Q: What is the target?

A: A YolD-like family protein from Staphylococcus, possibly just one domain of it.

Q: The target's sequence is: MIPEQYERINAFIENQNKITMPSLSDDQFNILNRRLIEKYTTHQLAMISYFRNGTIHSIAAYIKRIDTLKRYITISNENGSQTMKLKFAVLCYIE

The starting binder, an 88-residue minibinder, is: SRKALVKTLEREVDSLARKVNANIKLLRRKDPKLAAKIESRLLNIALRFSYLEAMPDDDPEFDSRRKKIIKKVKALRKIVDKFVKKHN

Co-folded model of the target and the binder:
Amino acid sequence: MIPEQYERINAFIENQNKITMPSLSDDQFNILNRRLIEKYTTHQLAMISYFRNGTIHSIAAYIKRIDTLKRYITISNENGSQTMKLKFAVLCYIE
Amino acid sequence: SRKALVKTLEREVDSLARKVNANIKLLRRKDPKLAAKIESRLLNIALRFSYLEAMPDDDPEFDSRRKKIIKKVKALRKIVDKFVKKHN
């Protein structure tokens, strides 16, 4: 198999693994709401699943801010040296 | 579904508006239990609205309903912020 054929096959496989952004049920929204508040108020490490670029990603992080007006959360590592914003629209699951 | 999400948002926004109006004296006195409940319900609405906003859609009927929802949410946020004074 020539190198160019490998590149085409790999690109096809990666494209086949992409999904569309999942819809959440009412129960899933209610769970997400409860977990967001729980992890934020108790300052506990959360496993956050979010949608990005056609796939679901997971990150272990602390929820530092919930902005209901601008509709995002701010998450960080333990010492706050690395931070990241996640829009509500990409949040799938928090445990 | 998009139709179900819009119906849920309309119901929840109107329900929250009734709760806020019915409990305006407690909100003015900054009752922390009431404030926490209202904030949780506003978060629930904001989560659902964010998904609605992300959906590809140019249907004028749903666009009109969506605009009404956000107008009501902004009005509720303004009322709550007026009585829940937070300083850093």

Where do they meet?

A: The binder's second helix lies on a hydrophobic patch formed by the target's F29, L32, L36, I37 and F88. Target residues D26, N30, N33, T68 and R71 offer polar partners, and a loop from M21 to L24 borders the site. Every structure and outcome here is computed, and none is measured.

Q: What is the predicted binding consequence of Y to N at binder position 51?

A: Decline, and a steep one. Y51, in the second helix, packs against the target's M21, L24, F29 and A89 and hydrogen-bonds to its L91 backbone. With N51, no reliable pose emerges to show what replaces those contacts.

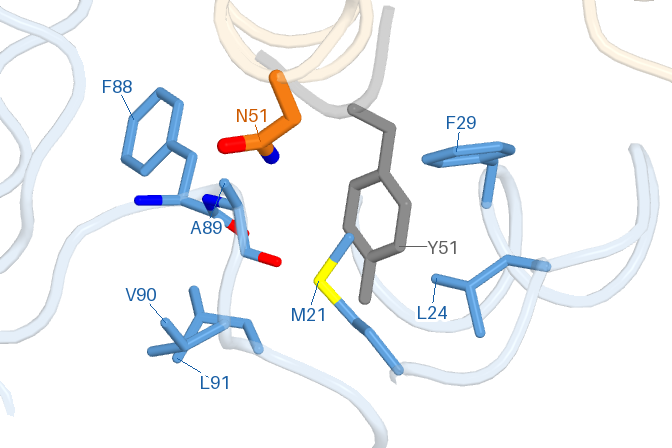
Y to N at position 51, overlaid on the earlier pose near target M21, L24, F29 and L91, with the old side chain gray, the new orange and the target blue. Here and below, any dashes link polar atoms that lie close in one sampled model; a bond that most other predictions lack is treated as absent in the text.

Q: Would you keep or drop L to M at position 5?

A: Either way; predicted binding hardly shifts. L5, in the first helix, only grazes target F29, and M5 makes no lasting contact. The starting design remains the incumbent.

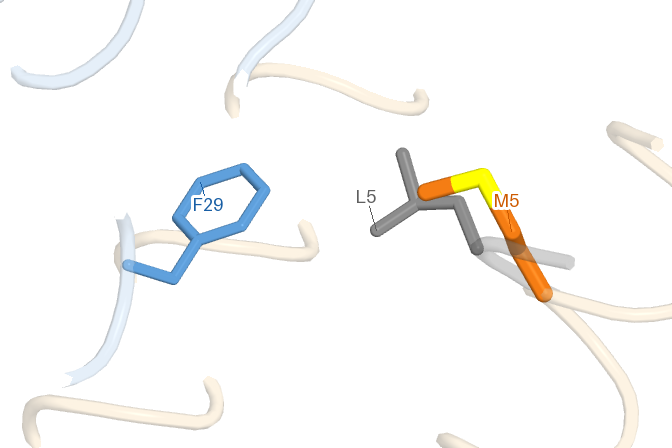
L to M at position 5, with target F29.

Q: Verdict on Y to M at position 51?

A: Neutral, as modelled, so it is not adopted. M51 still covers target M21, L24 and F29, but loses A89 and the bond to L91. A flexible hydrophobic chain apparently can stand in for the ring.

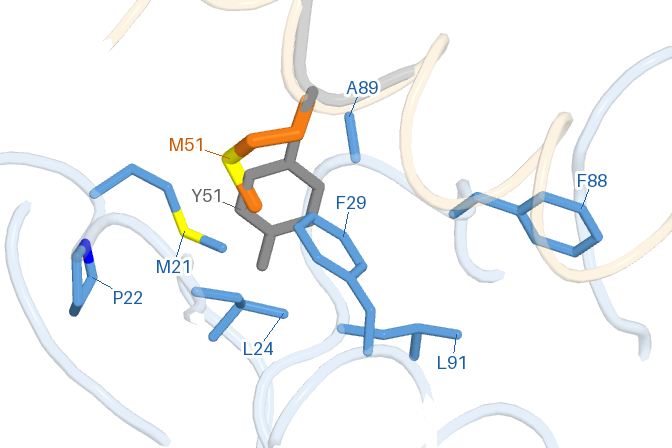
Y to M at position 51, with target M21, L24, F29 and L91.

Q: What is the expected effect of V to A at position 13 with Y to H at position 51?

A: Essentially none, and the incumbent stays. Neither residue at 13, in the first helix, holds onto the target. H51 gives up target M21 but packs against L24, F29 and A89 and bonds to the F88 and L91 backbones, plausibly covering much of tyrosine's role.

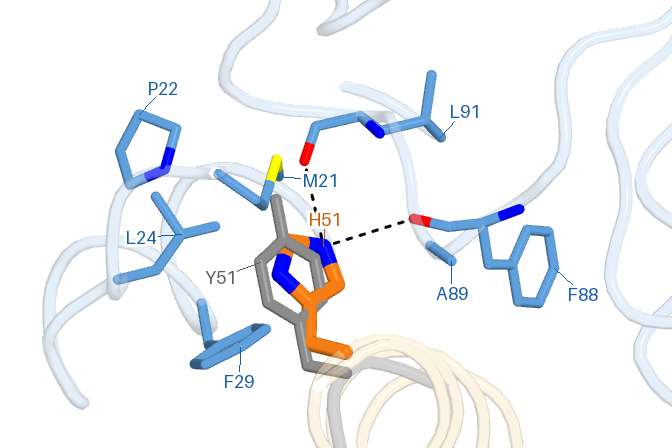
Y to H at position 51, with target L24, F29, F88, A89 and L91.

Q: Keep or drop F to Y at position 49 with Y to N at position 51?

A: Either way; computed binding is about level, so neither carries forward. Y49 rests on target R71 as F49 does, while N51 touches F29 and bonds to the P22 backbone. The contacts do not explain why N51 is tolerated here but not alone.

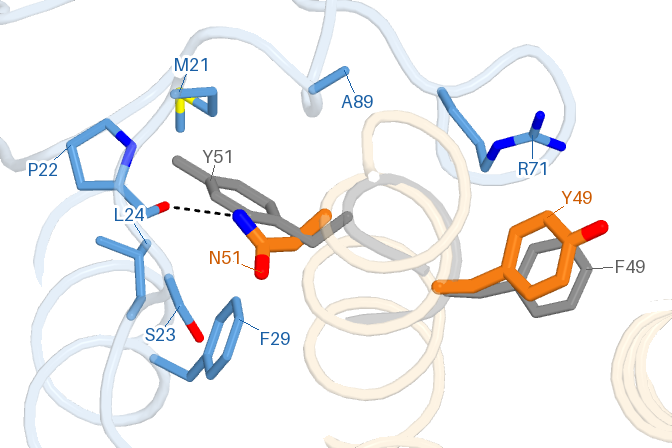
F to Y at position 49 and Y to N at position 51, with target P22, F29 and R71.

Q: Verdict on L to I at position 43 with Y to F at position 51?

A: Detrimental in the prediction. Branched I43 reaches target I66 but loses leucine's contacts with L36 and F88. F51 preserves the packing but lacks the hydroxyl to bond to L91. Since M51 manages without that bond, position 43 is the likelier cause, though it is not isolated.

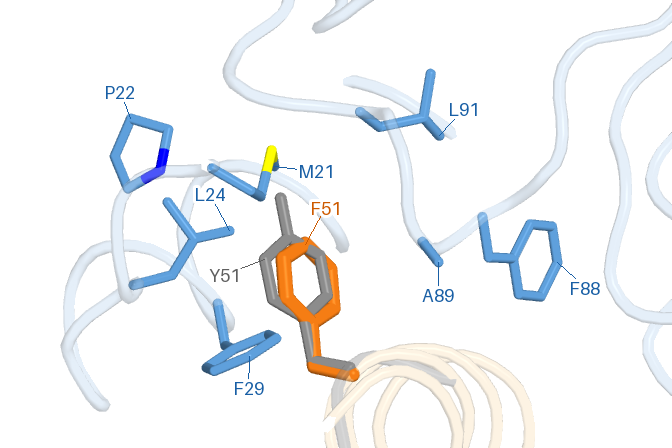
Y to F at position 51, with target M21, L24, F29, A89 and L91.

Q: What is predicted for A to L at position 46 with I to V at position 70?

A: Improvement. L46 meets the same target residues as alanine, T68, R71 and F88, and may fill the space between them better. In the third helix, I70 brushes target R71, whereas V70 has no consistent contact. Credit cannot be divided, and both mutations enter the new incumbent.

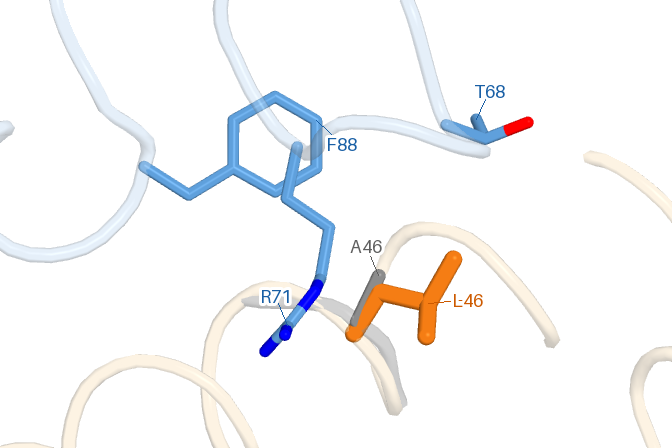
A to L at position 46, with target T68, R71 and F88.

Q: Keep or drop S to T at position 40 with Y to Q at position 51?

A: Drop it; predicted binding suffers badly. T40 trades serine's hydrogen bonds to target N33 for packing on I37. Q51 retains only F29 among tyrosine's partners and bonds to N33 as the binder shifts. Losing anchors at both ends of this helical stretch may explain the movement.

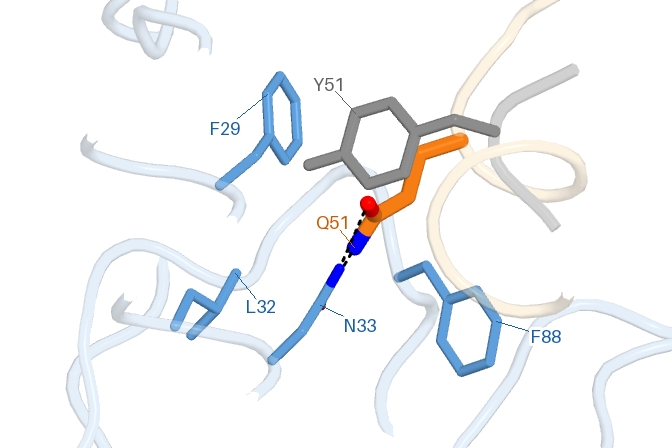
Y to Q at position 51, with target F29, L32, N33 and F88.

Q: Verdict on L to V at position 47?

A: Strongly detrimental, as computed. L47 sits mid-interface against target F29, L32, N33 and F88. V47 keeps only the last two, and the binder slips. Valine is probably too short for this hydrophobic patch.

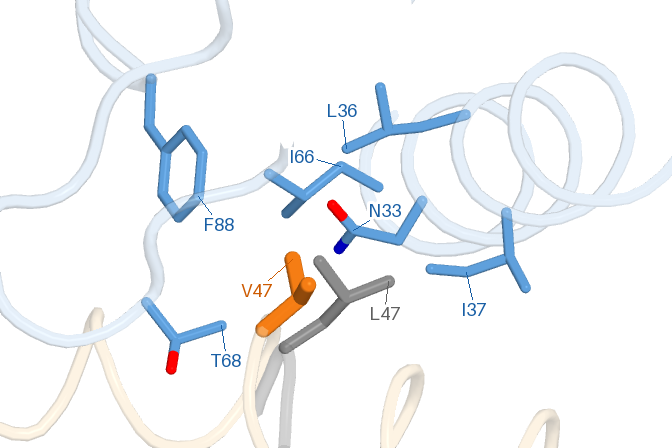
L to V at position 47, with target N33, L36 and F88.

Q: What is the modelled consequence of S to A at position 1 with E to P at position 53?

A: A large decline. The terminal S1's faint contact with target S23 disappears, as does E53's salt bridge to target R71, and the binder docks differently. Proline may also distort the second helix, though its effect is not isolated.

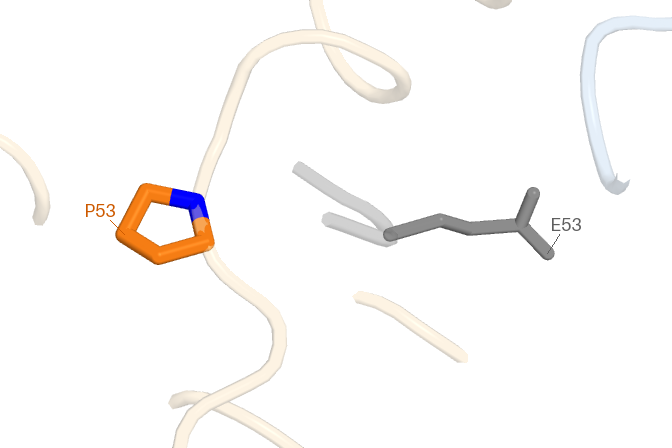
E to P at position 53, with no target residue near enough to draw.

Q: Keep or drop E to K at position 10?

A: Keep it; predicted binding improves, making this the incumbent. E10, in the first helix, has no stable target contact, and K10 lies near target R71, a like charge that cannot explain the gain. The benefit may be indirect: binder N21 now engages target T68 and L69, and binder R65 bonds to target S23.

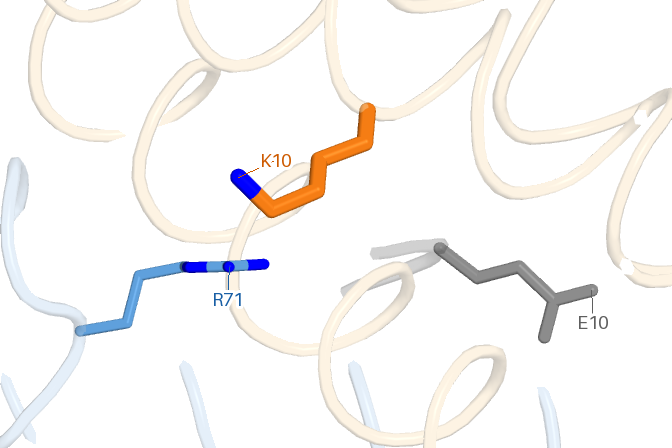
E to K at position 10, with target R71.

Q: Verdict on D to M at position 14 with S to T at position 40?

A: Neutral in the prediction, so neither is adopted. D14 skims target R71, while M14 packs against L69. T40 keeps a backbone hydrogen bond with target N33 and adds I37, suggesting that threonine can be accommodated.

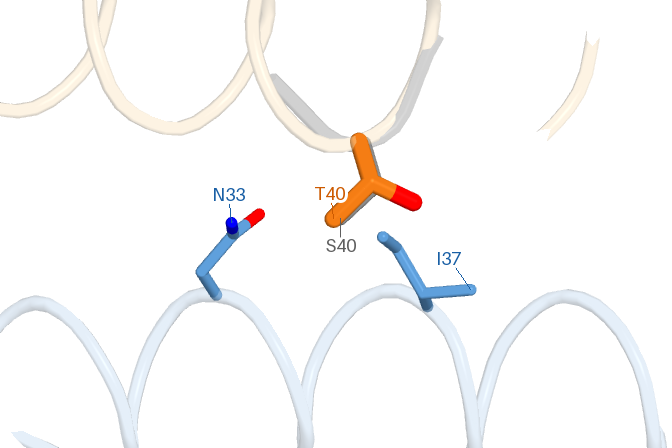
S to T at position 40, with target N33 and I37.

Q: What is expected of S to H at position 40 with R to F at position 65?

A: Decline. The bulkier H40 touches target I37 but loses both bonds to N33. In the third helix, F65 cannot make arginine's hydrogen bonds to target S23 and the L24 backbone. Either loss could be responsible.

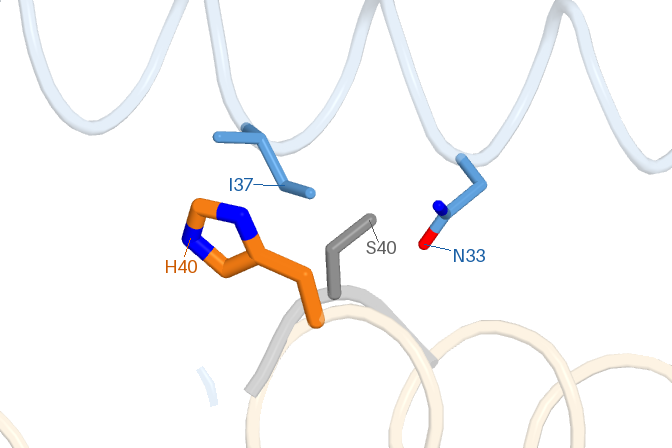
S to H at position 40, with target N33 and I37.

Q: Keep or drop L to F at position 46 with R to L at position 48?

A: Drop it; modelled binding suffers greatly. F46 retains leucine's partners and adds target L69. L48 still touches target F29 but forfeits the salt bridge to D26 and the hydrogen bond to N30. That looks costly, although crowding by F46 could contribute.

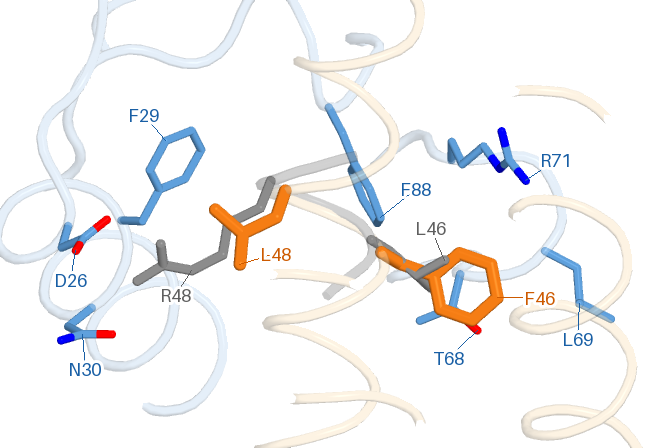
L to F at position 46 and R to L at position 48, with target D26, F29, N30, R71 and F88.

Q: Verdict on E to V at position 61?

A: Neutral, as predicted, and the incumbent stands. E61, in the third helix, is only fleetingly near target S23, and V61 makes no regular contact, so little seems at stake.

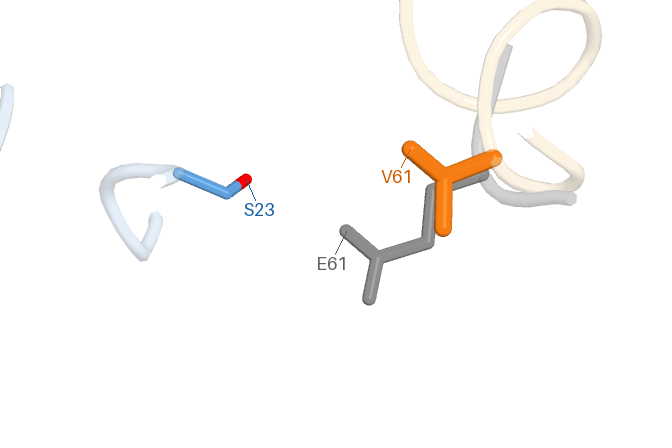
E to V at position 61, with target S23.

Q: What is the computed consequence of R to D at position 48?

A: A severe decline. R48 engages target D26, F29 and N30, whereas D48 yields no dependable pose. A short acidic side chain would lose that reach and probably repel D26.

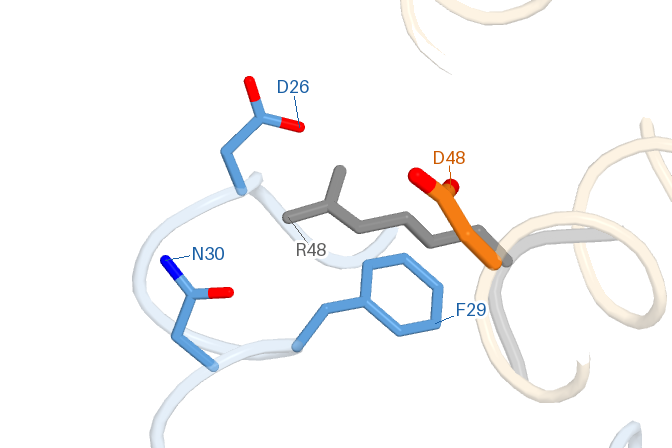
R to D at position 48, with target D26, F29 and N30.

Q: Which design is best overall?

A: The one combining E to K at position 10, A to L at position 46 and I to V at position 70. Its predicted binding is far better than the start's, with a confidently modelled interface.

Its sequence is: SRKALVKTLKREVDSLARKVNANIKLLRRKDPKLAAKIESRLLNILLRFSYLEAMPDDDPEFDSRRKKIVKKVKALRKIVDKFVKKHN

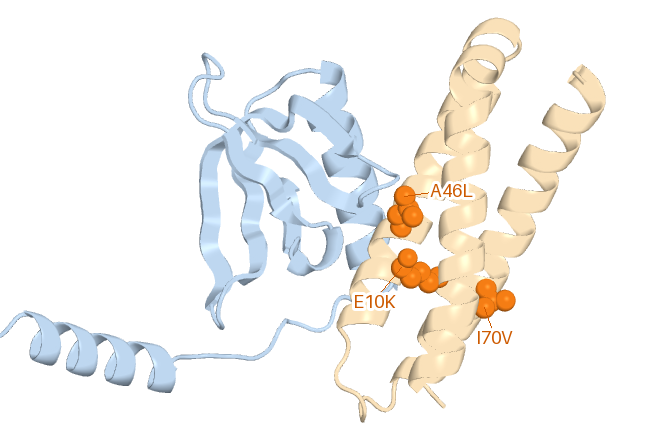
The final complex, with the target pale blue, the binder pale orange and mutated side chains as orange spheres.

Q: What does this target want from a binder?

A: The predictions favor a helix with leucines at 43, 46 and 47 around target F88, and a long positive side chain at 48 facing target D26 and N30. Position 51 is safest as tyrosine, methionine or histidine against target F29, and position 40 as a small residue that bonds to target N33. They also favor K10 and retaining E53 and R65, which contact target R71 and S23 respectively.

They argue against shortening L47 or putting an acid at 48. Asparagine or glutamine at 51 looks risky, as do isoleucine at 43, leucine at 48 and proline at 53, though the evidence for these is mixed or comes from paired mutations.